The target is a peptidoglycan-binding protein from an unclassified Streptomyces, possibly just one domain of it.

Target sequence: MLSVGSRGPDVVDLQQRLQGIGLYTGAADGYFDVSLQTALRRYQTARNIPQEDGAYGPLTRVVLTAETG

The binder is a nanobody of 118 residues, with the starting sequence: EVQLVESGGGLVQPGGSLRLSCAASGYTFSKLVLGWYRQAPGKGREFVAAIDNPSNIEYADSVKGRFTISRDNSKNTVYLQMNSLRAEDTAVYYCAAFPITGSGKTYWGQGTQVTVSS

Computed backbone of the complex, before any changes:
């Protein structure tokens, strides 16, 4: 699970996927900041993803990867 | 609209196994992410496992190594094989479907009871 403060290539991948669907406008710099959290919450709300609010958890990963893959 | 019907629940002893099935209709099955959630008495609904098409899979940490999610697209069915069952796995298990086209709708089945008790 990734959340605010997480770093690394998994965060880059998340940033790029959310950029690709127009929800994240920051750099894909591999740092999970509040702007990425906000974009992720928007995605989760739009897809009715339960319980992972602002964190990149297992259901969000499967749904986002399926959508953007 | 998606319709989901779970089956396979029941009473099982600790250490036992059970296989849940969920039949989906009313949508192109290959365009669904399928998952299992569970709700124990007095608790909120908890993520168990999810699978996309063709095979990206995630599990809750509490079930990794014991539960296996799979899908059979020819039968429009998702399965949950539950091994090494424990009392804390006792819950109503719900099938869920998430369309990958960004529809924003989540579809839920009615649930099937799993009870793990000696």
């Amino acid at each position: 699970m990734l959340s605010v403060g997480s770093r690394g290539p998994d965060v880059v991948d998340l940033q790029q996927r959310l950029q690709g669907i127009g929800l994240y406008t920051g750099a894909a710099d591999g740092y999970f900041d509040v702007s990425l959290q906000t974009a992720l919450r928007r995605y989760q709300t739009a897809r009715n993803i339960p319980q992972e609010d602002g964190a990149y958890g297992p259901l969000t990963r499967v749904v986002l990867t399926a959508e953007t893959g | 609209e998606v319709q989901l019907v779970e089956s396979g629940g029941g009473l099982v002893q600790p250490g036992g196994s059970l296989r849940l099935s969920c039949a989906a209709s009313g949508y192109t099955f290959s365009k669904l992410v399928l998952g299992w959630y569970r709700q124990a008495p007095g608790k909120g609904r908890e993520f168990v496992a999810a699978i996309d098409n063709p095979s990206n899979i995630e599990y809750a940490d509490s079930v990794k190594g014991r539960f296996t999610i799979s899908r059979d697209n020819s039968k429009n069915t998702v399965y949950l094989q539950m091994n090494s069952l424990r009392a804390e796995d006792t819950a109503v298990y719900y099938c869920a479907a998430f369309p990958i086209t960004g529809s924003g709708k989540t579809y839920w089945g009615q649930g099937t009871q799993v009870t793990v008790s000696s």

Both chains are numbered sequentially, without an antibody numbering scheme. The target's site includes a largely nonpolar helical surface formed by Pro58, Leu59, Val62, Val63, Thr65 and Ala66, with charged Arg61 and Glu67. Beside it, helical Ala46 and Arg47 lead into a loop bearing Asn48, Pro50 and Gln51.

All structures and changes in binding described here are predictions, not measurements. Each mutant is made from the running best, initially the starting nanobody, and compared with it.

## Mutant 1

Problem: What happens with p.Glu58Leu in CDR2 and p.Gly102Ser in CDR3?

Solution: The mutant is a much poorer predicted binder and cannot be placed reliably on the target. The binder's Glu58 lies against target Pro58, Arg61 and Val62, forming a salt bridge with the arginine, while Gly102 has no lasting contact. Leucine cannot pair with a charge, a plausible cause, though the serine may contribute.

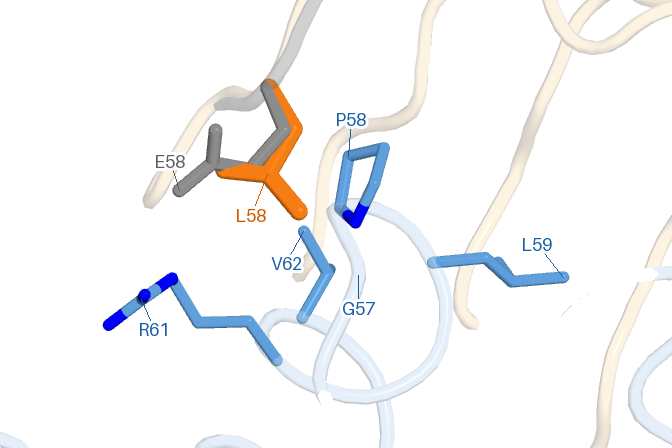
The p.Glu58Leu mutation, overlaid on the earlier pose near target Pro58, Arg61 and Val62, with the old side chain gray, the new one orange and target residues blue. The close-ups each come from a single predicted structure, whose polar contacts are dashed; the text goes by what most predictions agree on, which may be fewer bonds.

## Mutant 2

Problem: How does the binder fare with p.Asn56Phe in CDR2 and p.Thr106Gln in CDR3?

Solution: It becomes a far poorer predicted binder, with an uncertain pose. Asn56 only grazes target Arg61, Val62 and Thr65, and Thr106 hydrogen-bonds to the backbone of target Asn48. The ring may crowd the helix, or the longer glutamine may overshoot that bond.

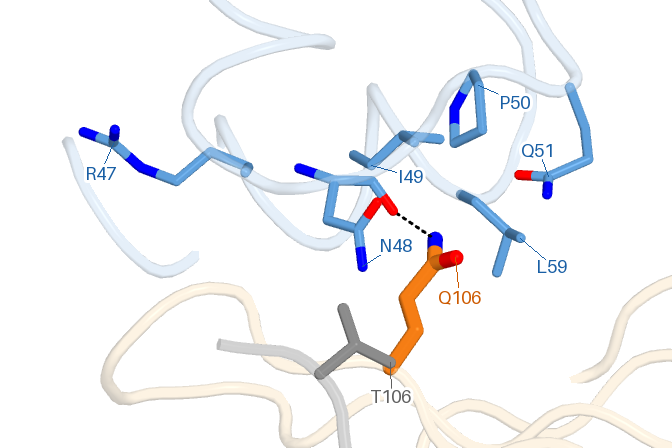
The p.Thr106Gln mutation near target Arg47, Asn48 and Pro50.

## Mutant 3

Problem: What follows from p.Asn56Thr and p.Glu58Tyr, both in CDR2?

Solution: A much poorer predicted binder results, again without a dependable pose. Tyrosine is bulky and uncharged, so it cannot reproduce the salt bridge to target Arg61. Threonine also changes the shape presented to target Val62 and Thr65, so either mutation could be responsible.

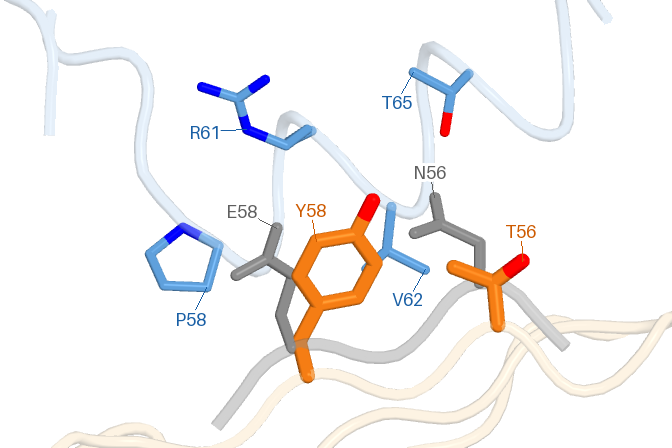
The p.Glu58Tyr and p.Asn56Thr mutations by target Pro58, Arg61, Val62 and Thr65.

## Mutant 4

Problem: What does p.Val33Leu do in CDR1?

Solution: It makes a far poorer predicted binder, whose position on the target is unresolved. The binder's Val33 rests on target Val62 and Val63. Leucine is also nonpolar, but it is longer and branches farther out, which suggests a tight limit on shape here.

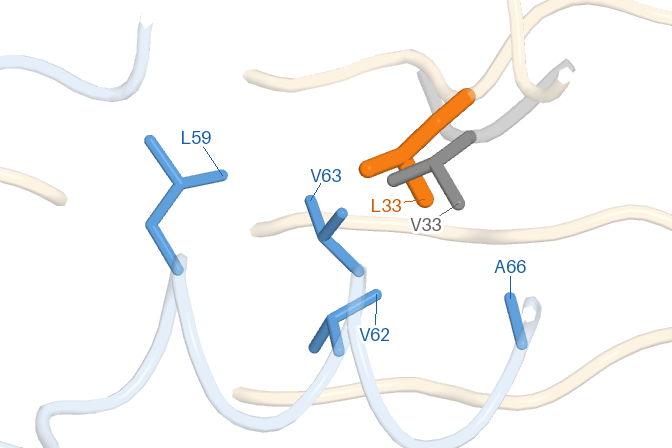
The p.Val33Leu mutation near target Leu59, Val62, Val63 and Ala66.

## Mutant 5

Problem: And p.Val33Thr, at the same position?

Solution: This too is a much poorer predicted binder with no trustworthy pose. Threonine keeps roughly valine's shape but brings a hydroxyl toward the target's two valines, which have no side-chain groups to bond with it. The position appears to need both compactness and nonpolar character.

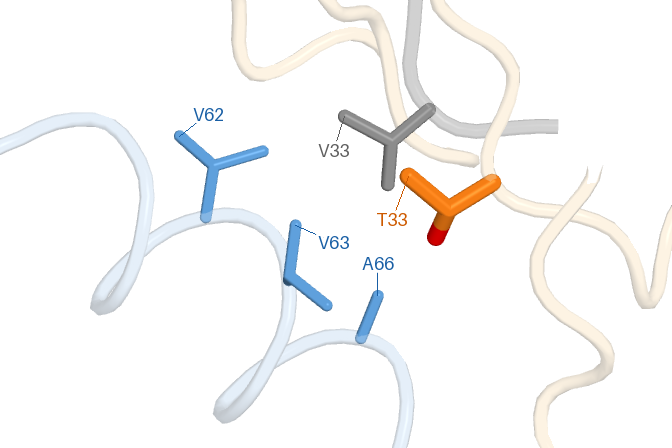
The p.Val33Thr mutation facing target Val62, Val63 and Ala66.

## Mutant 6

Problem: What is the effect of p.Asn56Thr alone?

Solution: The mutant is a poorer predicted binder, and its pose is in doubt. Asparagine's faint contacts with target Arg61, Val62 and Thr65 do not explain this. Threonine does cost something by itself, so the loss in mutant 3 cannot simply be assigned to tyrosine.

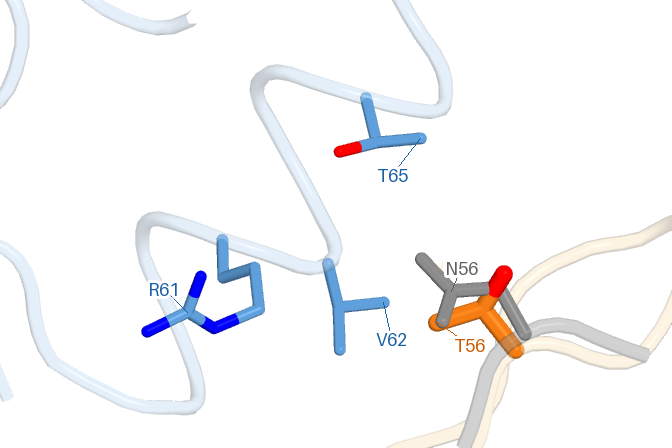
The p.Asn56Thr mutation beside target Arg61, Val62 and Thr65.

## Mutant 7

Problem: What happens with p.Ile57Ala in CDR2 and p.Gly102Pro in CDR3?

Solution: The mutant is a much better predicted binder and becomes the running best, carrying both mutations forward. Position 57 has no persistent target contact before or after. Pro102 settles against target Arg47, adding a contact glycine lacked, although the binder's Phe98 leaves target Val63. Proline may also steady the loop, but neither mutation is tested alone.

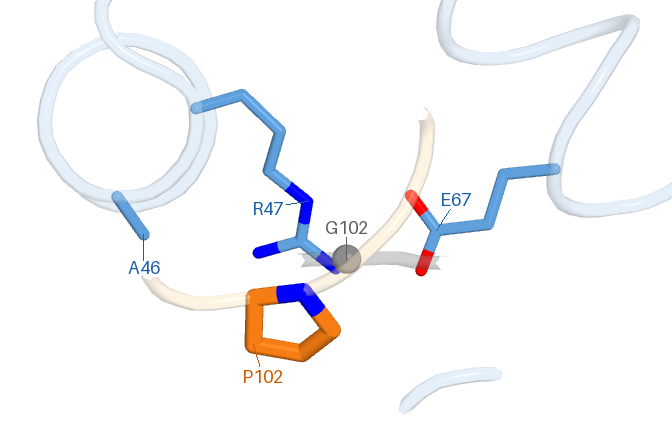
The p.Gly102Pro mutation near target Ala46, Arg47 and Glu67.

## Mutant 8

Problem: How do p.Phe98Trp and p.Thr106Leu work out in CDR3?

Solution: They give a poorer predicted binder. Phe98 contacts target Pro50 and Leu59, whereas tryptophan contacts Leu59 and Val63. Leu106 reaches target Pro50 in place of threonine's now faint touch on Arg47 and Asn48. The binder's Pro102 swaps its packing on target Arg47 for a backbone hydrogen bond. The extra bulk may rearrange the loop without improving its fit.

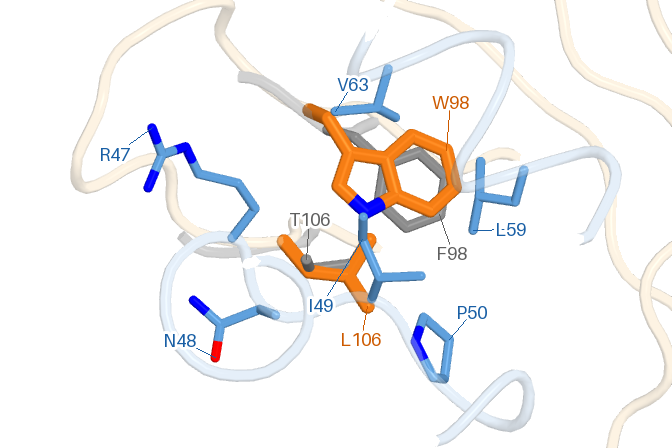
The p.Phe98Trp and p.Thr106Leu mutations near target Asn48, Pro50, Leu59 and Val63.

## Mutant 9

Problem: What comes of p.Ala50Leu and p.Glu58Asp in CDR2?

Solution: The outcome is a far poorer predicted binder that finds no convincing pose. Ala50 sits against target Val62, where leucine may not fit. Aspartate keeps glutamate's charge but is shorter, and may struggle to reach target Arg61.

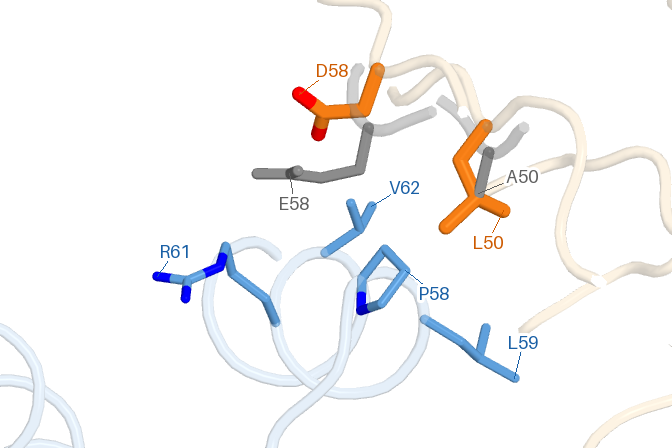
The p.Glu58Asp and p.Ala50Leu mutations by target Pro58, Arg61 and Val62.

## Mutant 10

Problem: What about p.Ala50Val in CDR2 with p.Gly104Val in CDR3?

Solution: This is a much poorer predicted binder, with no reliable placement. Valine again enlarges the side chain facing target Val62. Gly104 hydrogen-bonds through its backbone to target Asn48, and a branched residue could restrict the conformation that allows this. The two effects cannot be separated.

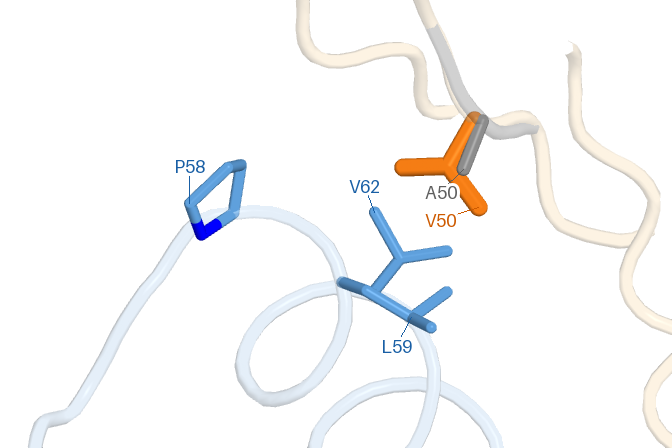
The p.Ala50Val mutation, overlaid on the earlier pose near target Pro58, Leu59 and Val62.

## Mutant 11

Problem: What does p.Gly104Asn do by itself?

Solution: It yields a poorer predicted binder. Glycine's backbone bond to target Asn48 gives way to a bond between the backbones of Asn104 and target Ala46, and the binder's Ile100 loses contact with target Glu67. Adding a side chain seems to shift the loop into a less favorable arrangement.

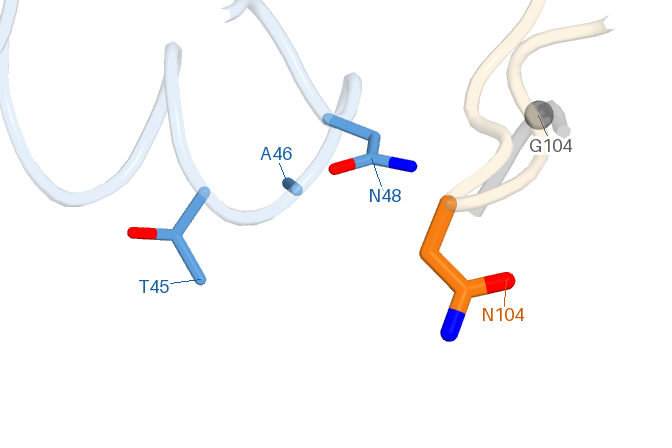
The p.Gly104Asn mutation near target Thr45, Ala46 and Asn48, with the old binder overlaid on the new pose.

## Mutant 12

Problem: How does CDR3 respond to p.Thr101Gly and p.Gly104Leu?

Solution: The mutant is a far poorer predicted binder, and its pose is indeterminate. Thr101 only brushes target Ala46 and Arg47, so glycine removes little direct contact. Leucine may disturb the backbone bond from position 104 to target Asn48, though this pair alone cannot show which mutation matters.

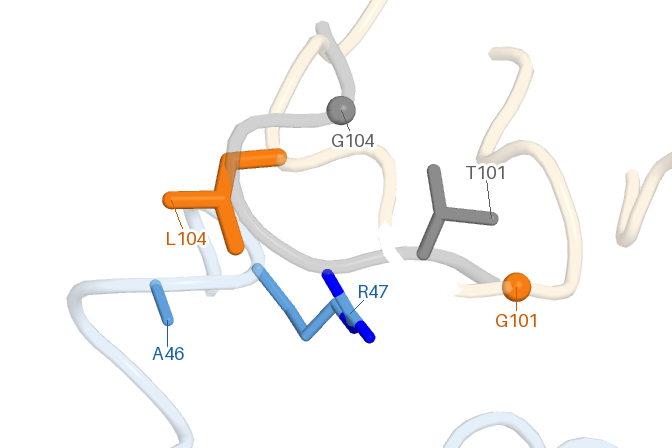
The p.Gly104Leu and p.Thr101Gly mutations near target Ala46 and Arg47.

## Mutant 13

Problem: What results from p.Asp52Ser in CDR2 and p.Thr106Lys in CDR3?

Solution: A much poorer predicted binder emerges. Ser52 packs against target Ala66, which aspartate only skimmed. The binder's Asn56 gains a hydrogen bond to the backbone of target Val62 and packs against Val62 and Thr65.

Lys106, however, hardly reaches target Asn48. Binder Tyr37 leaves target Leu59, binder Arg45 loses its backbone bond to target Gln51, and binder Pro102 leaves target Arg47. A long, positive side chain near that arginine may unsettle this side of the interface.

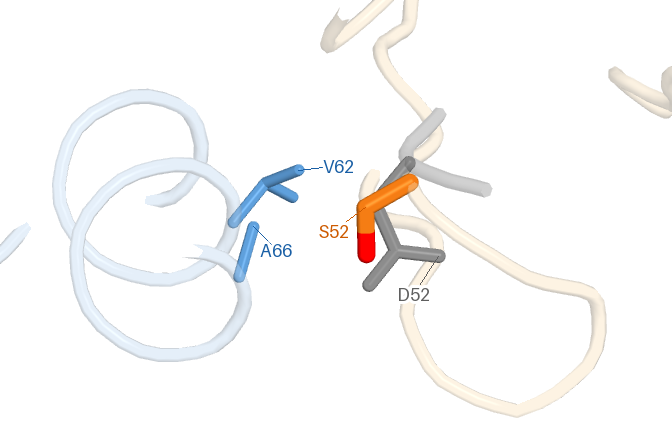
The p.Asp52Ser mutation beside target Val62 and Ala66.

## Mutant 14

Problem: What happens with p.Asp52Val in CDR2 and p.Pro102Met in CDR3?

Solution: The pair makes a far poorer predicted binder. Val52 contacts target Val62 and Ala66 more fully than aspartate, but Met102 gives up proline's contact with target Arg47 and just grazes Ala46. Binder Val33 loses target Val62, and binder Tyr37 loses target Pro50 and Leu59. A local gain in nonpolar packing apparently fails to offset these losses.

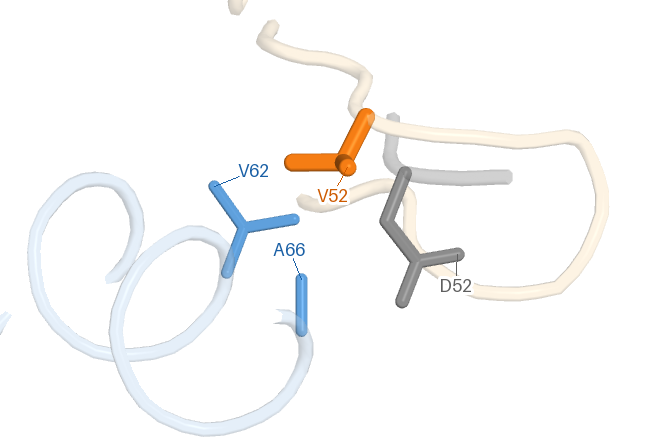
The p.Asp52Val mutation beside target Val62 and Ala66.

## Mutant 15

Problem: What is the effect of p.Thr101Gly alone?

Solution: The mutant is a better predicted binder and takes over as the running best. Where threonine lightly touched target Ala46 and Arg47, Gly101 forms a backbone hydrogen bond to Arg47, although the binder's Pro102 stops packing there. Glycine's flexibility probably lets the backbone turn toward its partner. This points to Leu104 as the likely problem in mutant 12.

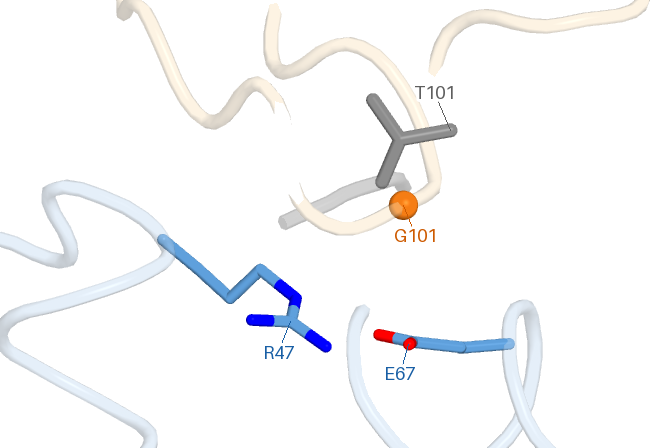
The p.Thr101Gly mutation near target Arg47 and Glu67.

## Mutant 16

Problem: How do p.Ile100Tyr and p.Gly104Arg fare in CDR3?

Solution: Together they produce a much poorer predicted binder. Ile100 lies against target Ala66 and Glu67, while tyrosine retains only Ala66. Arg104 keeps the backbone bond to target Asn48, and binder Ser103 gains one to the backbone of target Ala46, but binder Phe98 leaves target Pro50. The larger side chains may displace the loop despite these hydrogen bonds.

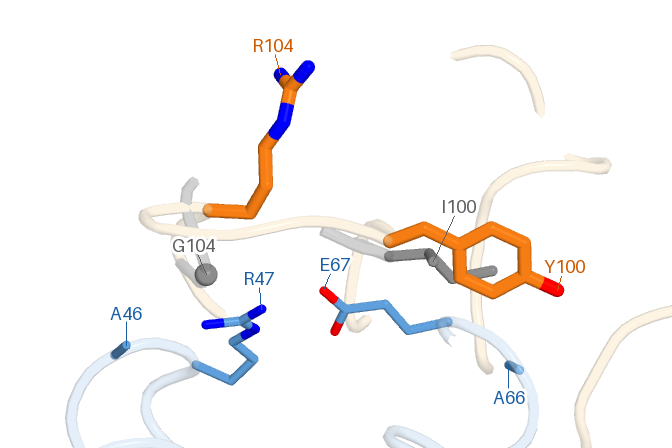
The p.Gly104Arg and p.Ile100Tyr mutations near target Ala46, Arg47, Ala66 and Glu67.

## Mutant 17

Problem: What follows from p.Asp52Ser in CDR2 and p.Thr106Ser in CDR3?

Solution: This is a better predicted binder, and both mutations enter the running best. Thr106 bonds to the backbone of target Asn48 beforehand, whereas Ser106 both hydrogen-bonds to that residue and packs against it. The binder's Gly104 loses its own bond there.

Ser52, like aspartate, only skims target Val62 and Ala66, yet binder Asn56 again bonds to the backbone of target Val62 and packs against Val62 and Thr65. The same shift in mutant 13 suggests that Ser52 lets Asn56 approach, though neither serine can be credited alone with the improvement.

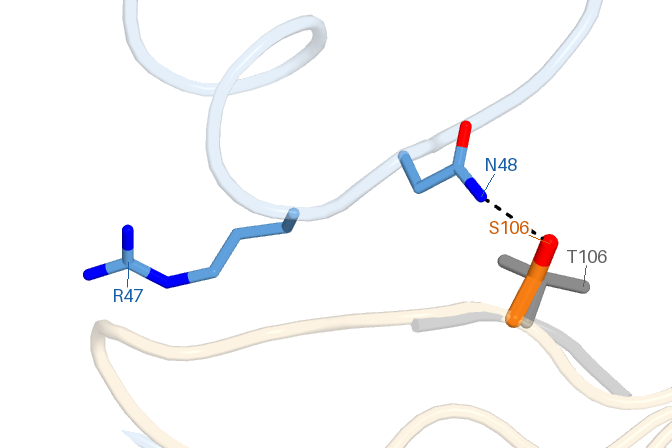
The p.Thr106Ser mutation beside target Arg47 and Asn48.

## Mutant 18

Problem: What does p.Ile100Thr do in CDR3?

Solution: It gives a poorer predicted binder. The smaller, more polar threonine keeps contact with target Glu67 but loses Ala66. Binder Gly104 regains its bond to target Asn48, while binder Gly101 and Ser106 lose theirs to target Arg47 and Asn48, respectively. Isoleucine's packing may help hold the whole loop in position.

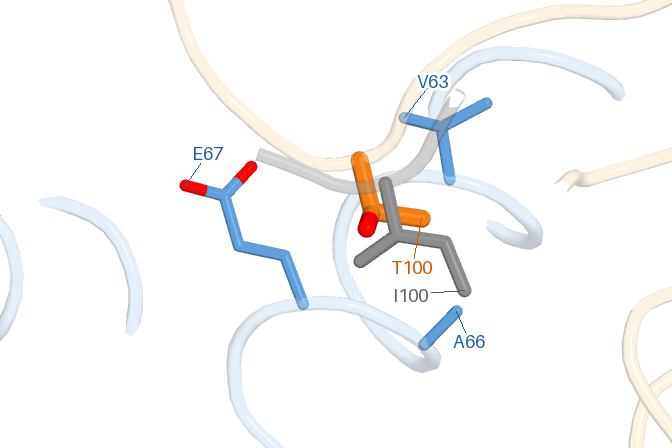
The p.Ile100Thr mutation near target Val63, Ala66 and Glu67.

## The resulting design

The best design overall is mutant 17, carrying p.Asp52Ser, p.Ile57Ala, p.Thr101Gly, p.Gly102Pro and p.Thr106Ser. It is a much better predicted binder than the starting nanobody, with a confidently modelled interface.

Final sequence: EVQLVESGGGLVQPGGSLRLSCAASGYTFSKLVLGWYRQAPGKGREFVAAISNPSNAEYADSVKGRFTISRDNSKNTVYLQMNSLRAEDTAVYYCAAFPIGPSGKSYWGQGTQVTVSS

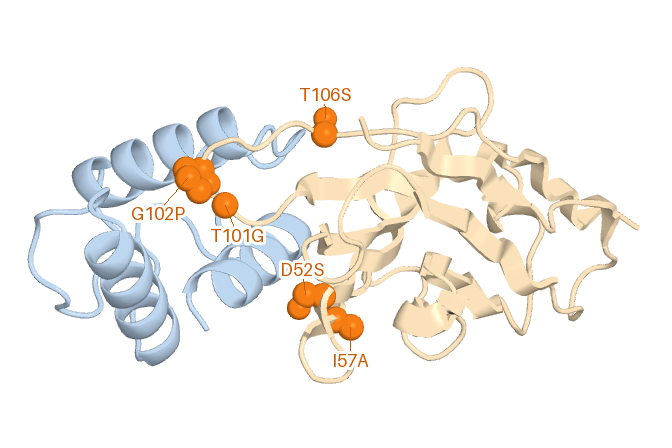
The whole final complex, with the target pale blue, the binder pale orange and the side chains that differ from the start as orange spheres.

Against the target's Val62 and Val63, the predictions favor compact, nonpolar side chains, with binder Val33 meeting both and Ala50 meeting Val62. The binder's aromatic Tyr37, Phe47, Phe98 and Trp108 together cover target Pro50, Pro58 and Leu59, and its Ile100 spans target Ala66 and Glu67.

For polar contacts, they favor binder Glu58 paired with target Arg61, binder Asn56 bonded to the backbone of target Val62 with a small serine at 52, and the backbone of binder Arg45 bonded to target Gln51. Around target Arg47 and Asn48, they favor a CDR3 of small residues: Gly101 for its backbone bond, Pro102 for packing, Gly104 probably for conformational freedom, and Ser106 for a short hydrogen bond.

The predictions argue against a longer or polar residue at binder position 33, threonine at 56 or 100, and a side chain at 104. Enlarging positions 50 or 106 and replacing Glu58 also look unfavorable, though that evidence comes only from paired mutations.